# Tuning a minibinder against a DUF4258 protein

The target is a DUF4258 domain-containing protein from the DPANN group, and the starting design is a 79-residue minibinder.

Target: MDVSEALSIIKRGLKKEIVESKHFLDQCRDRNLEPASVREVLINNDLLGILEQDTDLYKILFFYEQRKDLNIILKILPDKRLRLVTLFPCYSERRKR

Starting design: RYKVMVMSDENGNILKIYAEIDENGNKRTIKVEFNGKEYILTSEDDVDALYEKIKSAFKKYDDFIEDARYWMKEFLKSQ

The two are predicted to dock like this:
Amino acid sequence: MDVSEALSIIKRGLKKEIVESKHFLDQCRDRNLEPASVREVLINNDLLGILEQDTDLYKILFFYEQRKDLNIILKILPDKRLRLVTLFPCYSERRKR
Amino acid sequence: RYKVMVMSDENGNILKIYAEIDENGNKRTIKVEFNGKEYILTSEDDVDALYEKIKSAFKKYDDFIEDARYWMKEFLKSQ
């Protein structure tokens, strides 16, 4: 699926009932992020990037707040609901050591 | 042909990646639109050469850009 089409489905799906995996919830907890806050940022803001990982599986780069950029991996389910799979920081501006 | 990736940053860099398989299913190509320029990639070496330009320009998001590099190389490797 073209990522522009996928993004449209994702934006609509974020406003419906979503499936949050245990791993996604654990990642939010470990980083002191509220899942509802992550969802609101994804709904209300333009994304920095989107990349297809596999069939119906997408990695999204987005600005969360201040100097925090995050990756989320999500899947589009057959019924067009979203499954939030995991979340992790984007390591920006790192120098190699 | 379809769009696999779109990315931008706060400095105005824009990256778009398209995958194409010819009508017979035999030839795979990647088209990259990067800051108004178009690149046609047909080998893993082509990907690695362009990757260095993209990485230099963005200055961050290395993990996202490396994932795109991996995707493009896997797509081209099967030919």

All structures and binding effects here come from computation, not experiment.

The binder's first strand pairs with the target's backbone at Leu48, Ile50 and Glu52, while binder Lys3 meets the target's N-terminus. The second helix lies across the target's sheet, setting Phe64 against target Gly49, Ile50, Leu51, Lys59 and Leu61. Binder Asp67 forms a salt bridge with target Lys59, and binder Trp71 hydrogen-bonds to the target's Glu52 backbone. In the preceding loop, Tyr61 contacts target Leu61, Asp69 and Cys90.

Each variant is made from the best design so far, its parent.

## 1. Positions 6, 60 and 62

Per the model, swapping valine 6 to leucine, lysine 60 to arginine and aspartate 62 to methionine probably boosts affinity. Binder Lys60 rested on target Ser92; now Met62 packs there, and Arg60 forms a salt bridge with target Asp69. Binder Leu6 keeps the strand pairing, Asp63 gains a backbone bond to target Tyr91, and Tyr61 loses its hydrogen bond to target Asp69. The new charge pair and packing plausibly help, though no swap is isolated. This becomes the parent.

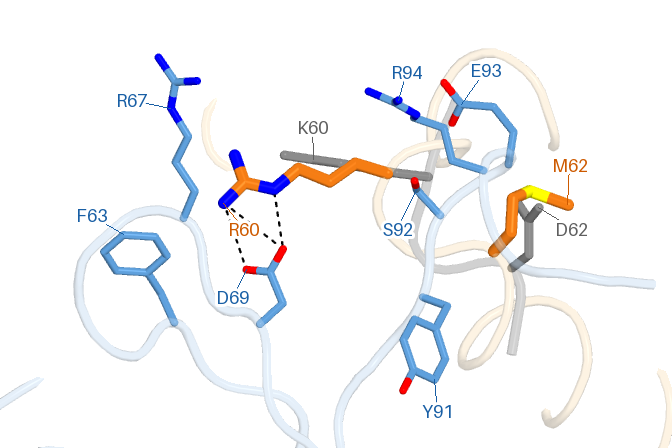
Lysine 60 to arginine and aspartate 62 to methionine near target Asp69 and Ser92, with old side chains gray, new ones orange and target residues blue. In every panel, a dashed line is a polar contact in that particular model; some don't hold up in repeat predictions, and the text doesn't count them.

## 2. Position 67

Predicted binding after swapping aspartate 67 to glutamate falls sharply. The longer acid still reaches target Leu51, Gln53 and Lys59, but binder Trp71 loses its bond to target Glu52. Accommodating the extra methylene may disturb the helix's fit.

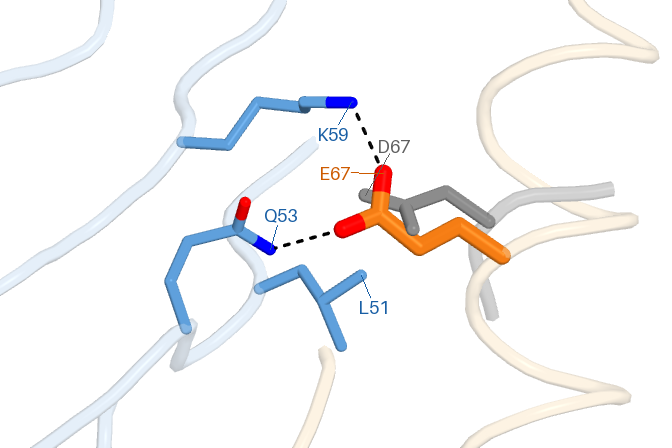
Aspartate 67 to glutamate beside target Leu51, Gln53 and Lys59.

## 3. Positions 4, 60 and 64

Compared with the parent, the binder carrying valine 4 to tyrosine, arginine 60 to glutamine and phenylalanine 64 to tryptophan shows a large predicted loss of affinity. Both new rings add contacts, including a hydrogen bond from Trp64 to target Asn71. However, neutral Gln60 gives up the salt bridge to target Asp69, and binder Lys3 loses bonds to target Asp2 and Ser4. Lost charge or crowding could be responsible.

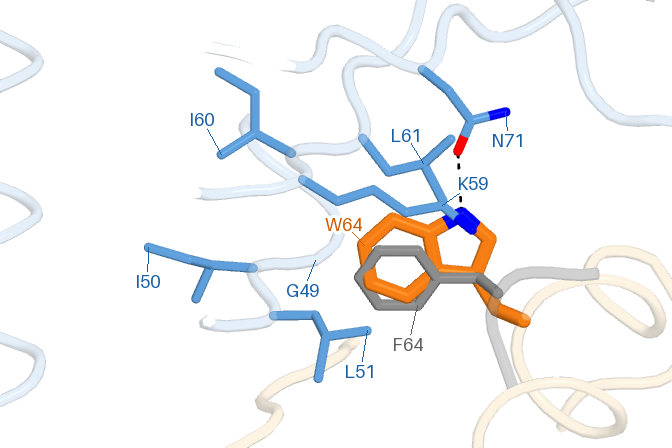
Phenylalanine 64 to tryptophan among target Leu51, Leu61 and Asn71.

## 4. Positions 9, 59 and 68

With aspartate 9 to histidine, lysine 59 to threonine and alanine 68 to tyrosine, the binder's modelled hold is far weaker. It cannot be placed reliably, so there are no new contacts to read. Binder Asp9 and Lys59 only grazed the target, whereas Ala68 sat against target Leu51, where a tyrosine may not fit.

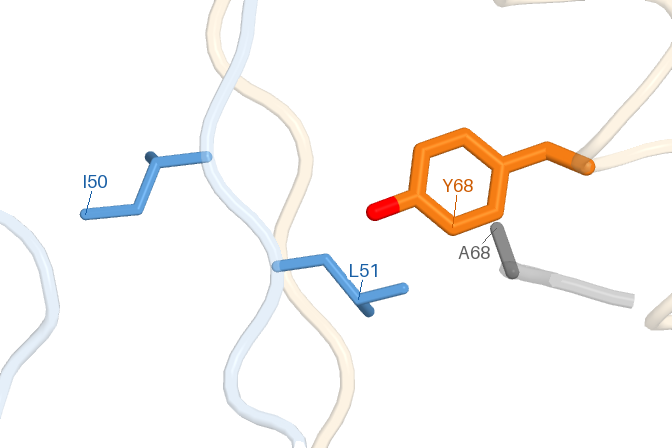
Alanine 68 to tyrosine near target Ile50 and Leu51.

## 5. Position 3

Per the model, lysine 3 to leucine probably leaves affinity about the same. Leucine loses the hydrogen bond to target Ser4 but keeps the backbone bonds to target Asp2 and Val3, suggesting that the lysine's amine adds little. The parent stays.

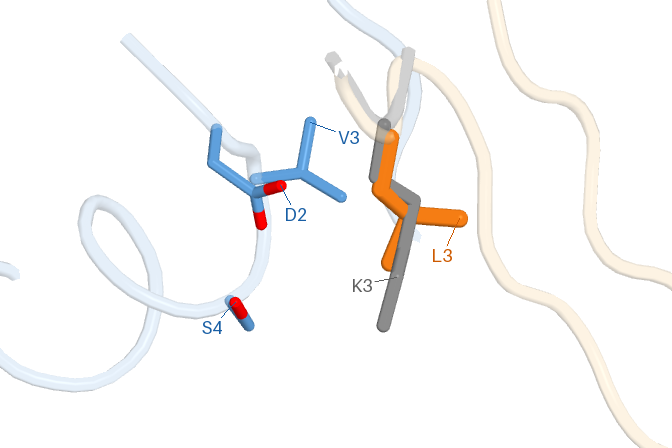
Lysine 3 to leucine beside target Asp2, Val3 and Ser4.

## 6. Position 71

After tryptophan 71 to alanine, computed binding drops far below the parent's. A methyl group cannot replace the indole's hydrogen bond to the target's Glu52 backbone, and binder Lys3 also loses its backbone bonds. The tryptophan may steady more than its own corner of the interface.

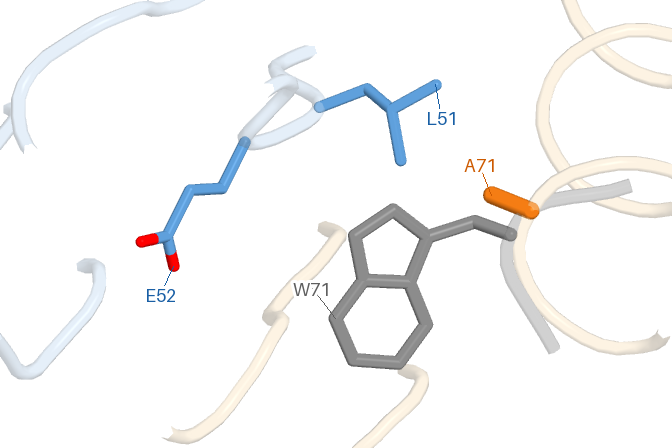
Tryptophan 71 to alanine near target Leu51 and Glu52.

## 7. Position 61

Against the parent, the binder carrying tyrosine 61 to phenylalanine shows a predicted loss of affinity. Either ring lies against target Leu48, Leu61 and Asp69, so the contacts do not explain the preference for the hydroxyl.

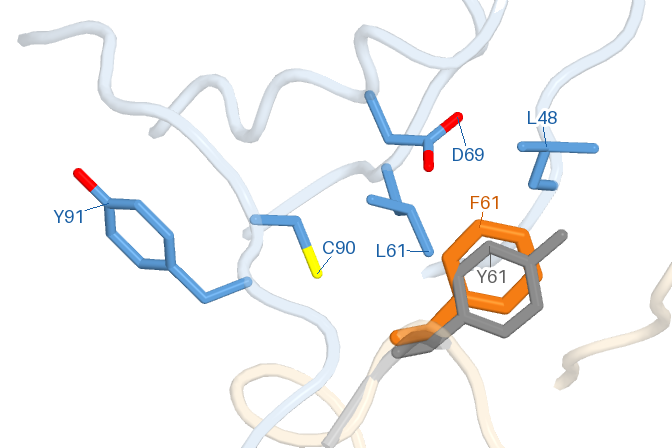
Tyrosine 61 to phenylalanine among target Leu48, Leu61 and Asp69.

## 8. Position 63

In the aspartate 63 to alanine variant, the predicted hold is much weaker. The aspartate hydrogen-bonded to the target's Tyr91 backbone and paired with target Arg95; alanine merely brushes target Cys90. The carboxylate appears to secure the target's C-terminal loop.

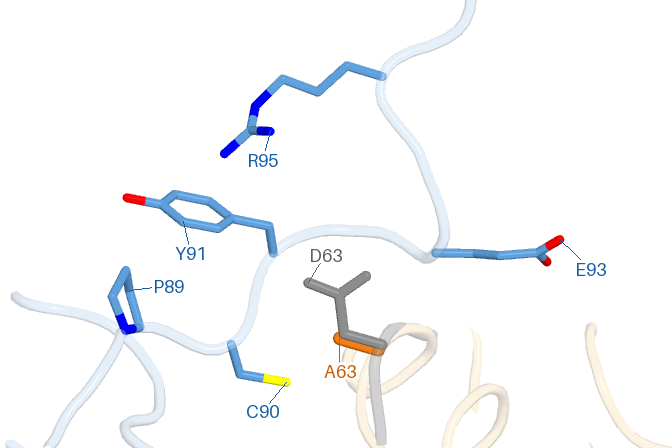
Aspartate 63 to alanine near target Cys90, Tyr91 and Arg95.

## 9. Positions 3, 4 and 6

Per the model, lysine 3 to methionine, valine 4 to glycine and leucine 6 to phenylalanine together probably make little difference to affinity. All three keep their backbone bonds, to target Val3, Glu52 and Ile50 respectively. Strand pairing uses main-chain atoms, which likely explains the tolerance. These swaps are not kept.

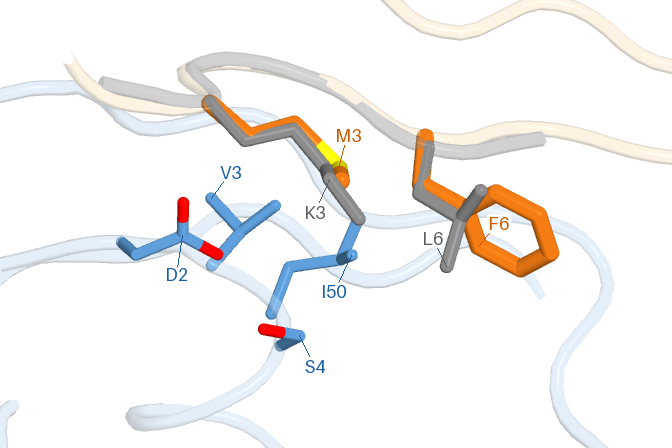
Lysine 3 to methionine and leucine 6 to phenylalanine near target Val3 and Ile50.

## 10. Position 63

Modelled binding after aspartate 63 to leucine moves steeply downward. Leucine still touches target Tyr91, but the hydrogen bonds and the salt bridge to target Arg95 are gone. Taken with the alanine, this suggests that filling the space cannot substitute for the acid's polar contacts.

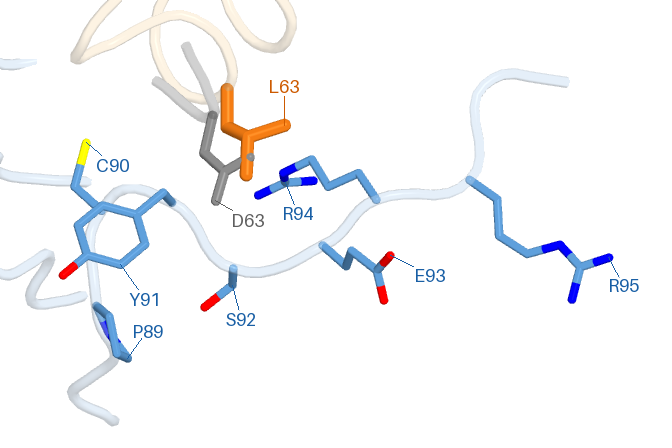
Aspartate 63 to leucine beside target Tyr91 and Arg95.

## 11. Position 21

Compared with the parent, the binder carrying isoleucine 21 to glutamate shows a gain in predicted affinity. Neither residue, on the binder's second strand, makes lasting contact with the target. Binder Trp71 gains packing against target Leu51, but no direct contact explains the improvement. This is the new parent.

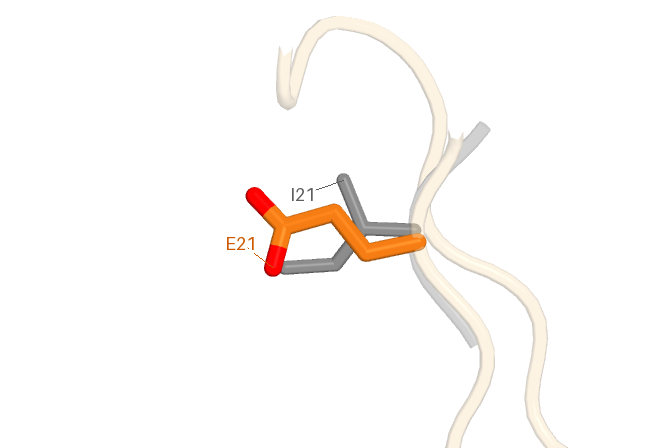
Isoleucine 21 to glutamate, with no target residue near enough to draw.

## 12. Positions 3, 8 and 60

With lysine 3 to phenylalanine, serine 8 to threonine and arginine 60 to lysine, the expected hold is far weaker. Binder Thr8 preserves strand pairing, while Phe3 loses the bond to target Asp2. Binder Lys60, though still positive, no longer pairs with target Asp69. Arginine's reach and forked head may matter, but the accompanying swaps leave that open.

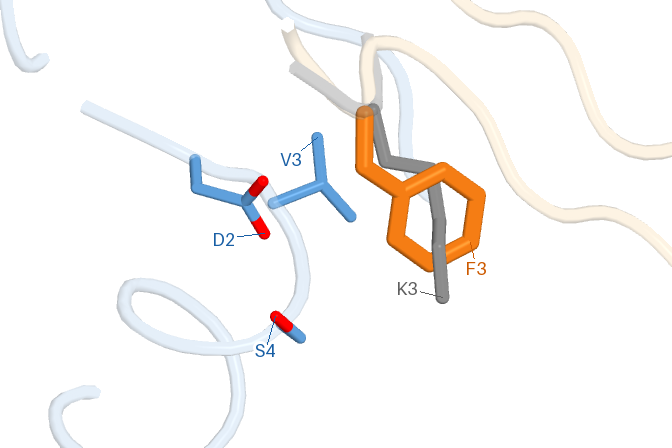
Lysine 3 to phenylalanine beside target Asp2, Val3 and Ser4.

## 13. Positions 8, 61 and 68

Per the model, serine 8 to valine, tyrosine 61 to phenylalanine and alanine 68 to lysine probably lower affinity greatly. The binder shifts: Lys68 reaches target Asp69, Phe61 leaves the interface and Lys3 loses its backbone bonds, although Val8 stays paired with target Leu48. A long, charged side chain may be unwelcome beside target Leu51, where the alanine sat.

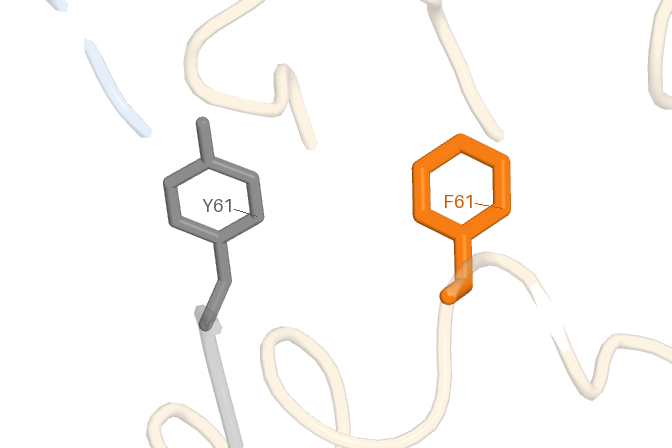
Tyrosine 61 to phenylalanine, with the old binder laid onto the new pose and no target residue close enough to draw.

## 14. Position 2

After tyrosine 2 to arginine, predicted binding rises above the parent's. The tyrosine leaned on target Asp2, whereas arginine forms a salt bridge with target Glu52, plausibly fastening this end of the strand. Binder Lys59 also gains a backbone bond to target Glu93. The swap is carried forward.

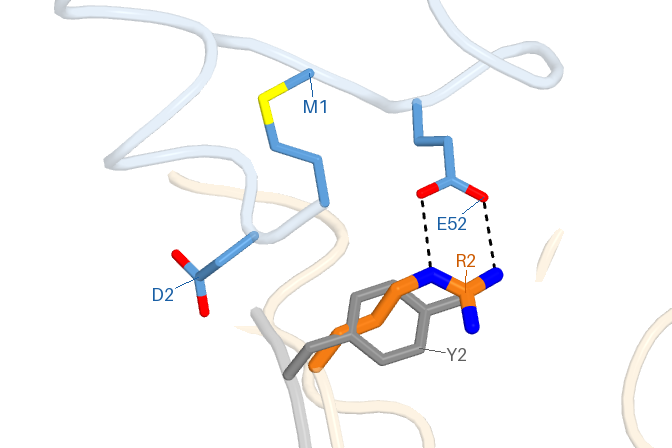
Tyrosine 2 to arginine near target Met1, Asp2 and Glu52.

## 15. Position 64

Relative to the parent, the binder carrying phenylalanine 64 to valine shows a large computed loss of affinity. The ring spanned target Gly49, Ile50, Leu51, Lys59 and Leu61; valine reaches only Leu61. Binder Ala68 and Trp71 also lose their packing against target Leu51. Valine seems too small to cover this patch.

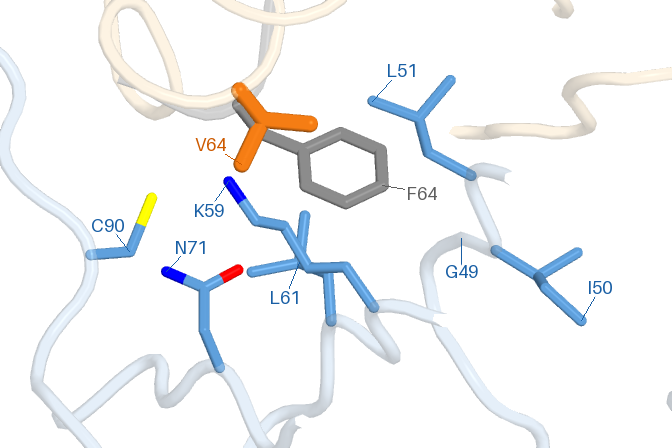
Phenylalanine 64 to valine over target Gly49, Leu51 and Leu61.

## 16. Positions 8, 61 and 66

With serine 8 to methionine, tyrosine 61 to isoleucine and glutamate 66 to glutamine, the predicted hold is much weaker. No dependable bound arrangement emerges. In the parent, Ser8 bonded through its backbone and Glu66 had no stable contact, so losing the ring against target Leu48, Leu61 and Asp69 is a reasonable but unproven cause.

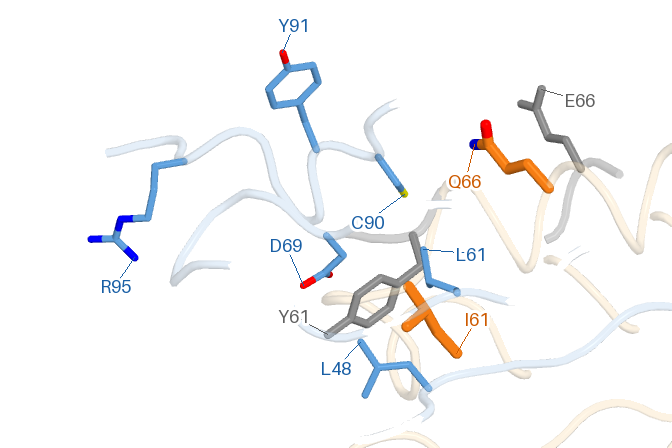
Tyrosine 61 to isoleucine and glutamate 66 to glutamine, with target Leu48, Leu61, Asp69 and Arg95.

## What the target wants

The best design is variant 14, predicted to bind far better than the start. It carries tyrosine 2 to arginine, valine 6 to leucine, isoleucine 21 to glutamate, lysine 60 to arginine and aspartate 62 to methionine.

Final design: RRKVMLMSDENGNILKIYAEEDENGNKRTIKVEFNGKEYILTSEDDVDALYEKIKSAFKRYMDFIEDARYWMKEFLKSQ

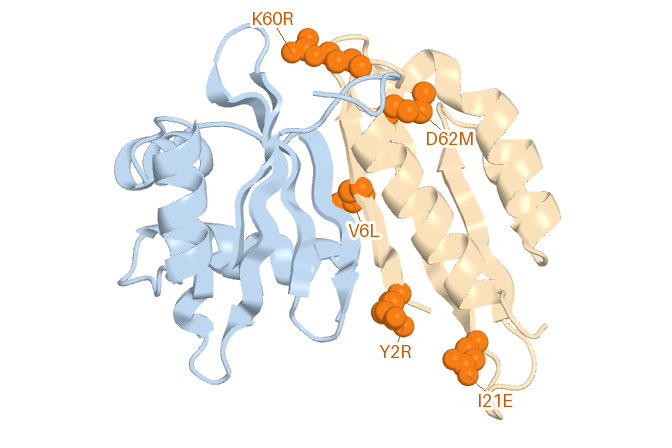
The final complex, with the target pale blue, the binder pale orange and side chains changed from the start as orange spheres.

The predictions favor a strand paired along target Leu48 to Glu52, with some side-chain freedom at binder positions 3, 4 and 6. Over the sheet they favor the binder's aromatics: Tyr61, Phe64 on the hydrophobic patch, and Trp71 bonding to the target's backbone.

Around these, they favor well-placed charges: arginine at 2 for target Glu52, aspartate at 63 for the target's Tyr91 loop, and aspartate at 67 for target Lys59. Binder Arg60, facing target Asp69, and Met62 look useful but were never tested alone. Glutamate at 21 is preferred too, apparently indirectly.

They argue against shrinking binder Phe64 or Trp71, removing the Tyr61 hydroxyl, making position 63 nonpolar, lengthening Asp67 and, less certainly, enlarging Ala68.